# A nanobody against an excisionase-family DNA binding domain from Desulfovibrio

A cysteine stood out in this site, a small sulfur-bearing side chain in a helical stretch beside an arginine, a leucine and a valine. It belonged to the target, an excisionase-family DNA binding domain from Desulfovibrio, and the binder was a nanobody of 118 residues. All structures and binding effects described here were computed, and none was measured.

Target sequence: MKERLNWREACEVLGCSKSTLYRLVANGQLRAFGVGSRGRWYSRTECERFVLDRCGMAVAPLAKAGASG

Starting nanobody: QVQLQESGGGLVQPGGSLRLSCAASGSTSGIVAVGWYRQVPGKERELVATIFSSGSTVFADSARGRFTISRGNAKNTVYLQMNNLKPEDTAVYYCWSATGGYSGDVTWGQGTQVTVSS

Predicted structure:
């Protein structure tokens, strides 16, 4: 699986619209990478982690439950 | 609403194999991830394996190299293949599914017991 996603691929991973993707980036909940709009990409690893974190799963390095571990 | 039905648990000797199944039904459109976690009494839940709708997989370190996760042809069933099982793999295994969107929902299965013992 490729790590660098365009906006369509990121939306597929997140199960969301383009506008929702952009809102997540604007809110600091997800990062966009690259120079300019044509070079913009999203991390598959970050998108997948966002899904897992939202689902209430303890992700050891980033969740409070993982910190207490 | 999504319903999850787990199966395939049981008693197995160390070094043995088991295959767990998780069948999803109901409103399954919008599911972006299905996975497994396990619960050992007195410990926090451990996320074991996840498969995303894209086919991407993520595993806990404890499962790396021994477990695989896959989707059936109809994509409403997810399998966890567990090989080279060890006594420390003894736990209740729960299937879970997650929908997408800004505020997705998580559904949990009822759990299936896996016991690895001589």
């Amino acid at each position: 699986m490729k790590e660098r996603l365009n906006w369509r691929e990121a939306c597929e991973v997140l199960g969301c619209s383009k506008s929702t993707l952009y809102r997540l980036v604007a809110n600091g909940q997800l990062r966009a990478f690259g120079v300019g709009s044509r070079g913009r990409w999203y991390s598959r690893t970050e998108c997948e982690r966002f899904v897992l974190d939202r689902c209430g799963m303890a992700v050891a390095p980033l969740a409070k439950a993982g910190a207490s571990g | 609403q999504v319903q999850l039905q787990e199966s395939g648990g049981g008693l197995v000797q160390p070094g043995g194999s088991l295959r767990l199944s998780c069948a999803a039904s109901g409103s399954t459109s919008g599911i972006v991830a299905v996975g497994w976690y396990r619960q050992v009494p007195g410990k926090e839940r451990e996320l074991v394996a996840t498969i995303f709708s894209s086919g991407s997989t993520v595993f806990a370190d404890s499962a790396r190299g021994r477990f695989t996760i896959s989707r059936g042809n109809a994509k409403n069933t997810v399998y966890l293949q567990m090989n080279n099982l060890k006594p420390e793999d003894t736990a209740v295994y729960y299937c879970w599914s997650a929908t997408g969107g800004y505020s997705g929902d998580v559904t949990w299965g009822q759990g299936t017991q896996v016991t690895v013992s001589s």

Residues are numbered sequentially along each chain, without an antibody numbering scheme. In the starting model, the binder's V32, T50, F52 and W96 gathered around the target's V51 and L52, while its A98 and V106 met the target's cysteine, C55. The binder's CDR3 loop also reached the target's L14 and G15 and the helix bearing L24. A script chose the edits, and each trial was built on the running best and compared with it.

## Trial 1: F to R at position 52

Changing F to R at position 52, in CDR2, was likely a large setback. The binder's F52 had lain against the target's E48, V51 and L52, and the variant could not be placed with confidence. Arginine might pair with a glutamate, but it was probably a poor substitute for an aromatic ring beside valine and leucine.

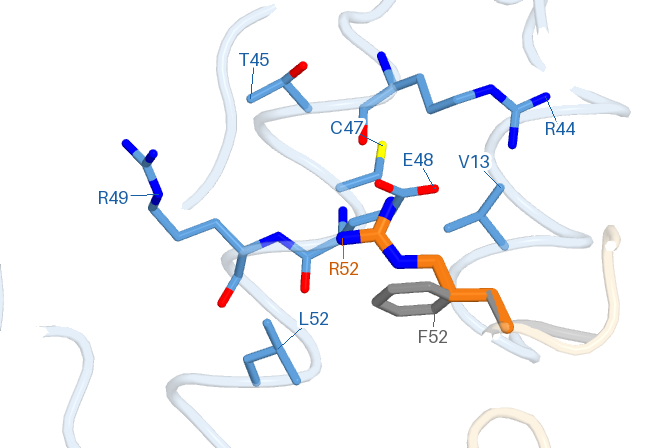
F to R at position 52, overlaid on the earlier pose near the target's E48, R49 and L52, with the old side chain gray, the new one orange and target residues blue. The close-ups each come from a single predicted structure, whose polar contacts are dashed; the text goes by what most predictions agree on, which may be fewer bonds.

## Trial 2: S to T at position 103

With S to T at position 103, in CDR3, the predicted association seemed to hold. Serine and threonine alike only grazed the target's R54, so the added methyl group apparently had little to engage. The binder's Y102 lost contact with the target's R23, and the edit was not kept.

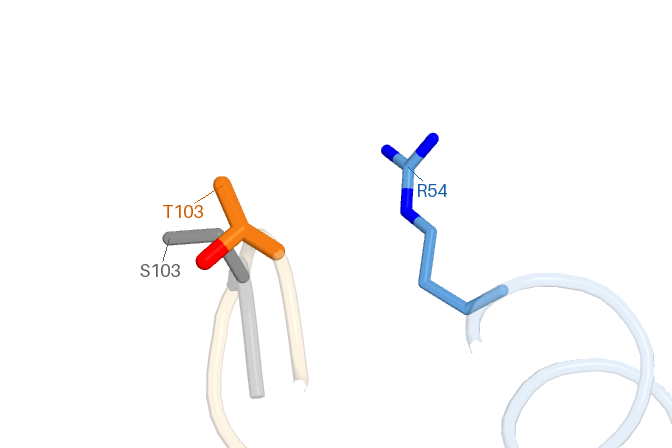
S to T at position 103, beside the target's R54.

## Trial 3: S to D at position 54

Where S to D at position 54 was introduced in CDR2, predicted affinity was preserved. A hydrogen bond to the target's R44 became a salt bridge, and the aspartate also met M1 and E12. The binder's F52 gained the target's V13, but its V32 and A98 lost V51 and C55, respectively. Gains and losses may have cancelled, and the running best stayed unchanged.

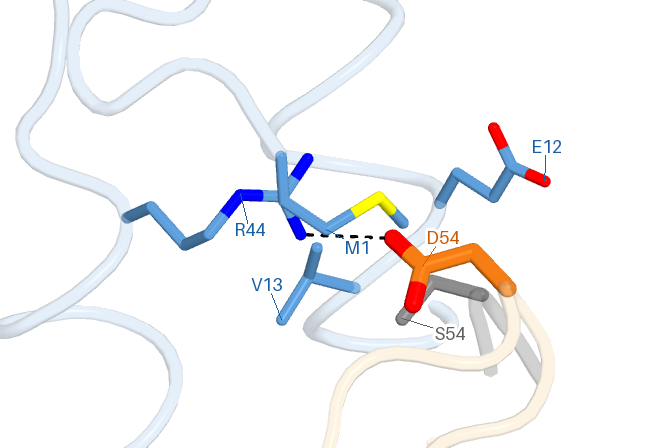
S to D at position 54, with the target's M1, E12, V13 and R44.

## Trial 4: V to K at position 32 and S to D at position 54

Combining V to K at position 32, in CDR1, with S to D at position 54 was likely a setback. The binder's V32 had rested against the target's V51, and no reliable arrangement emerged for the variant. Since the aspartate alone had been tolerated, suspicion fell on the lysine, which put a long, charged side chain at a nonpolar contact.

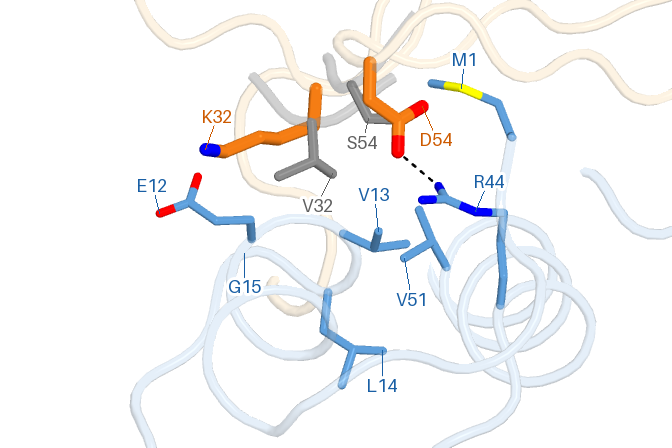
V to K at position 32 and S to D at position 54, with the target's E12, R44 and V51.

## Trial 5: T to H at position 50

With T to H at position 50, in CDR2, the modelled association seemed to deteriorate. The threonine had sat against the target's L52, whereas the histidine variant had no trustworthy placement. A larger, polar ring may have fitted poorly against that leucine.

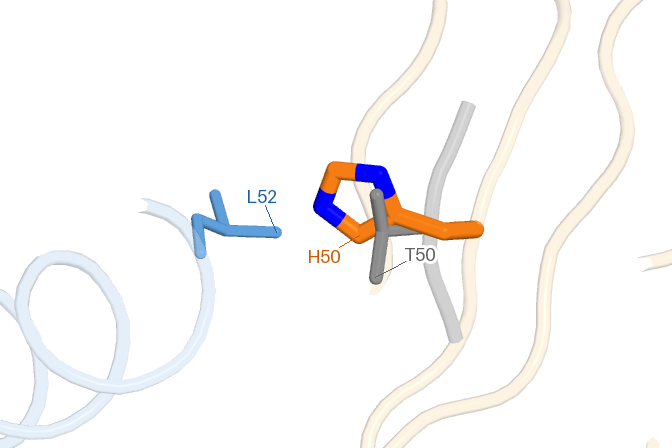
T to H at position 50, beside the target's L52.

## Trial 6: G to R at position 101

When G to R at position 101 was introduced in CDR3, predicted affinity slipped. The glycine had formed main-chain hydrogen bonds with the backbone of the target's L14 and G15. Arginine lay against G15 and C16 without those bonds, and the binder moved, exchanging several contacts elsewhere. Glycine allows a close approach between backbones, which a long side chain plausibly obstructed.

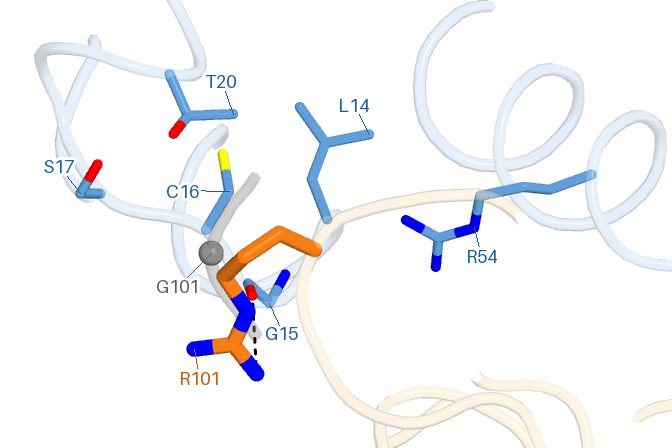
G to R at position 101, with the target's L14, G15, C16 and R54.

## Trial 7: V to I at position 106

Changing V to I at position 106, in CDR3, was likely a wash. Both side chains touched the target's C55, which gained the binder's W96 as a neighbor and lost its A98. A slightly larger branched hydrocarbon apparently did the same job, and valine was retained.

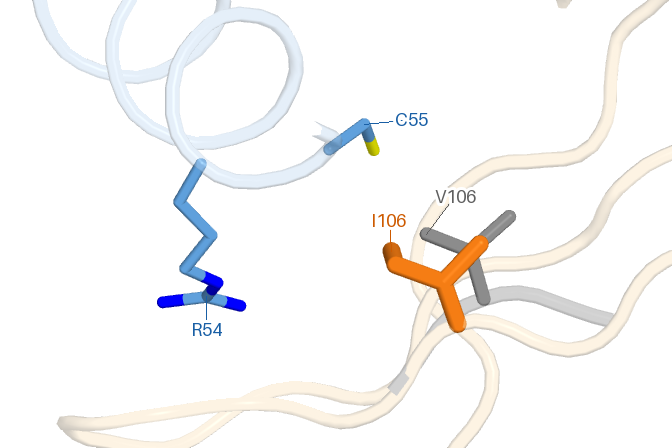
V to I at position 106, with the target's R54 and C55.

## Trial 8: S to R at position 56

With S to R at position 56, in CDR2, the computed association seemed to hold steady. The serine had touched the target's M1 and hydrogen-bonded to E48. Arginine kept M1, made a salt bridge with E48 and also lay against the target's R44, whose like charge may have offset the benefit. The binder settled differently, with CDR3 gaining contact with the target's R54 and losing some elsewhere. The edit was not carried forward.

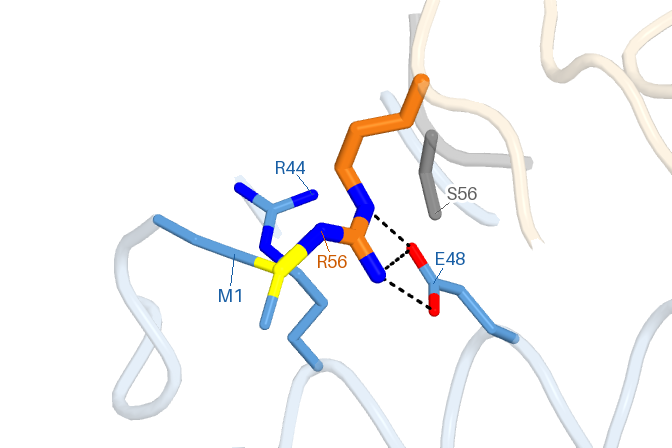
S to R at position 56, with the target's M1, R44 and E48.

## Trial 9: Y to Q at position 102

Where Y to Q at position 102 was introduced in CDR3, predicted affinity climbed. The tyrosine had spread over the target's T20, R23 and L24 and hydrogen-bonded to N27 and Q29. Glutamine kept only L24 and Q29 of these, but added a backbone hydrogen bond to the target's R54. The slimmer, flexible side chain may have let the loop seat better despite touching less. This design became the running best.

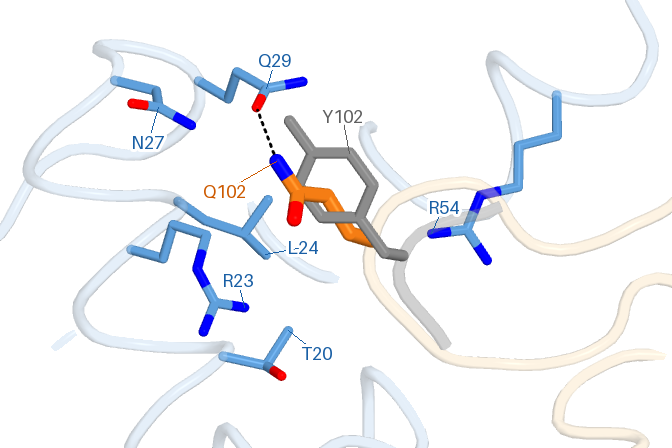
Y to Q at position 102, with the target's T20, R23, L24, N27, Q29 and R54.

## Trial 10: G to V at position 100

Changing G to V at position 100, in CDR3, was likely a severe setback. The glycine had only brushed the target's L14, G15 and R54, yet the variant found no convincing position on the target. Valine may have crowded this spot or prevented a backbone bend that glycine allowed.

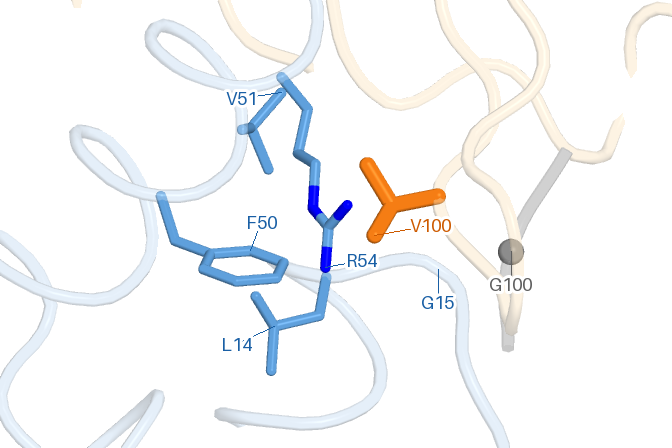
G to V at position 100, with the target's L14, G15, F50, V51 and R54.

## Trial 11: A to L at position 98

With A to L at position 98, in CDR3, the predicted association seemed to deteriorate sharply. In the running best, the alanine made only glancing contact with the target's V51, and with leucine the complex could not be modelled confidently. Leucine suited that neighbor chemically but probably needed more room than was available.

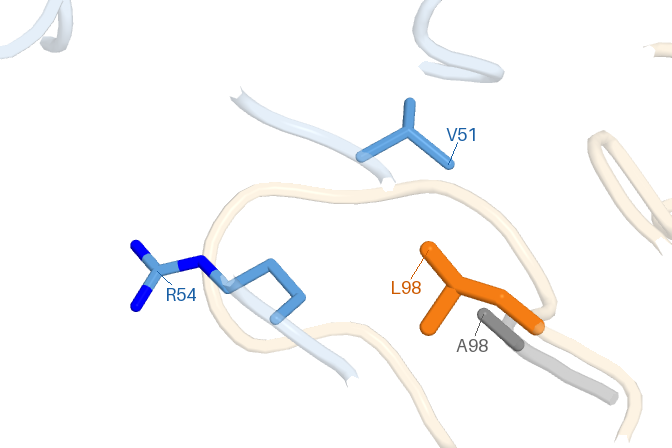
A to L at position 98, with the target's V51 and R54.

## Trial 12: V to S at position 106

When V to S at position 106 was introduced, computed affinity slipped. The valine by then lay against the target's R54 and C55. Serine reached only C55, and the binder's Q102 lost the target's L24. Together with the tolerance of isoleucine, this suggested a need for nonpolar bulk at this position.

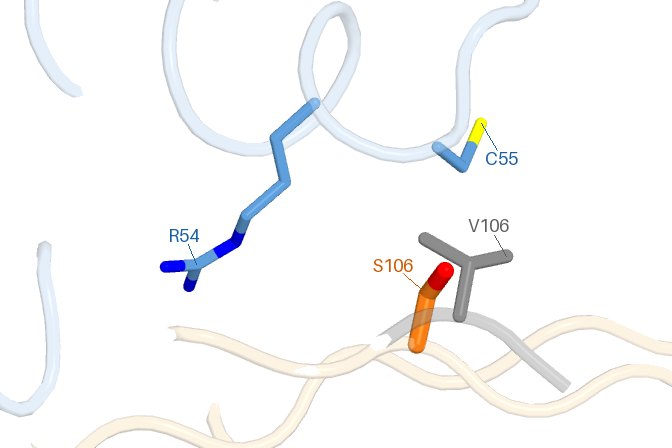
V to S at position 106, with the target's R54 and C55.

## Trial 13: G to L at position 101 and S to T at position 103

Pairing G to L at position 101 with S to T at position 103 was likely a setback. Leucine kept the main-chain bonds to the target's L14 and G15 and lay against L14, C16, F50 and R54, but lost the glycine's backbone hydrogen bond to R54. The threonine had no lasting partner. The binder shifted, drawing its V32 off the target's V51 and its Q102 off L24. Threonine's earlier neutrality pointed toward the leucine, though this trial could not separate them.

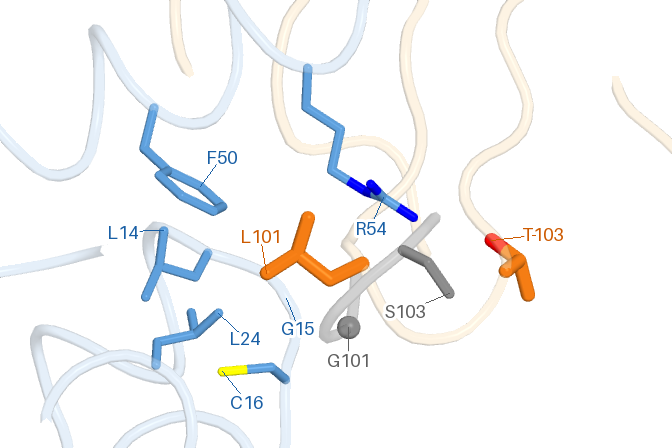
G to L at position 101 and S to T at position 103, with the target's L14, G15, C16, F50 and R54.

## Trial 14: S to T at position 54

With S to T at position 54, the modelled association seemed to improve. In the running best, the serine scarcely reached the target's M1 and R44, whereas threonine rested against E12 and V13. Its methyl group plausibly supplied nonpolar contact without the charge that aspartate had brought. The edit joined Q102 in the new running best.

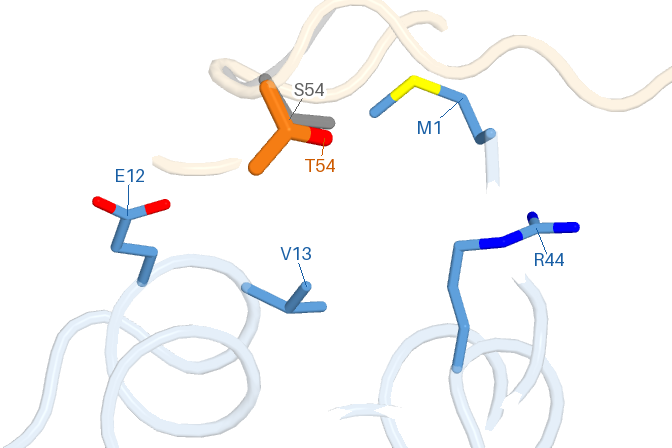
S to T at position 54, with the target's M1, E12, V13 and R44.

## Trial 15: G to L at position 101

Where G to L at position 101 was made alone, predicted affinity fell. Leucine touched the target's L14, C16, F50, V51 and R54, but the glycine's backbone hydrogen bonds disappeared. The binder moved, its Y37 gaining the target's V59 and its Q102 losing L24. The added hydrophobic contact apparently did not repay the displacement of the loop.

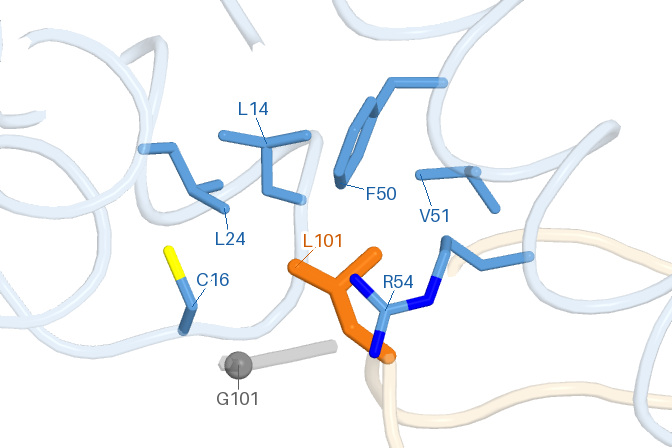
G to L at position 101, with the old binder overlaid on the new pose near the target's L14, C16, F50, V51 and R54.

## Trial 16: S to G at position 56 and S to T at position 103

Combining S to G at position 56 with S to T at position 103 was likely an improvement. The serine at 56 had touched the target's M1 and hydrogen-bonded to R44 and E48, while glycine only skimmed M1 and E48. The binder's T103 gained a backbone hydrogen bond to the target's R54, and its V58 met the target's L52. The loops may have settled more comfortably, but neither edit was tested alone on this background, so neither could take the credit. Both were carried forward.

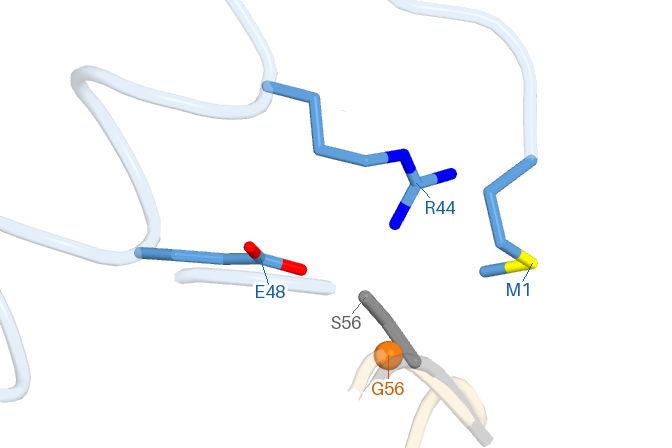
S to G at position 56, with the target's M1, R44 and E48.

## Trial 17: G to L at position 101

With G to L at position 101 on this updated design, the predicted association seemed to deteriorate greatly. Leucine retained the main-chain bonds to the target's L14 and G15 and touched L14, F50 and R54, but the backbone bond to R54 was lost. As the binder shifted, its V32 left the target's V51, and its framework residues R45 and L47 left M57 and C55, respectively. Bulk here again appeared to unseat the wider interface.

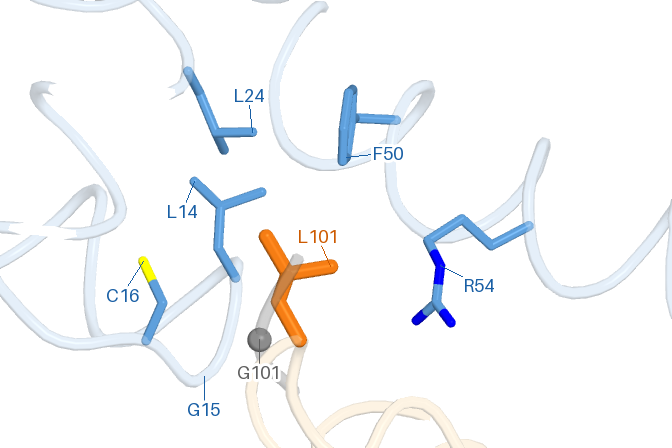
G to L at position 101, with the old binder overlaid on the new pose near the target's L14, G15, F50 and R54.

## The final design

The best design overall came from trial 16 and carried Y to Q at position 102, S to T at positions 54 and 103, and S to G at position 56. It was predicted to bind far better than the starting nanobody, with moderate confidence in the modelled interface.

Final nanobody: QVQLQESGGGLVQPGGSLRLSCAASGSTSGIVAVGWYRQVPGKERELVATIFSTGGTVFADSARGRFTISRGNAKNTVYLQMNNLKPEDTAVYYCWSATGGQTGDVTWGQGTQVTVSS

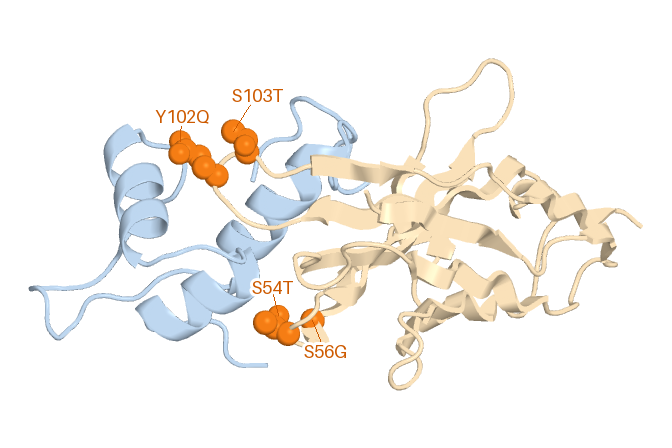
The whole final complex, with the target pale blue, the binder pale orange and the side chains that differ from the start as orange spheres.

## What this target wants from a binder

The predictions favored uncharged, well-fitting side chains over the target's V51, L52 and C55. The binder covered this patch with an aromatic F52 and W96, compact V32, T50 and V58, and a branched hydrocarbon at position 106, where valine or isoleucine served. Its framework residues Y37, R45 and L47 extended the contact over the target's C55, M57 and V59.

In CDR3, the models favored a closely fitting main chain. The binder's G101 bonded to the backbone of the target's L14 and G15 and, with T99 and T103, made backbone hydrogen bonds to the target's R54. Alanine at 98, glycine at 100 and 101, and glutamine at 102 suited this region. In CDR2, threonine was preferred at 54, while glycine at 56 was supported only together with T103.

The predictions argued against added bulk at binder positions 50, 98, 100 and 101, positive charge at 52 and probably 32, and a small polar residue at 106. New salt bridges from positions 54 and 56 brought no predicted gain.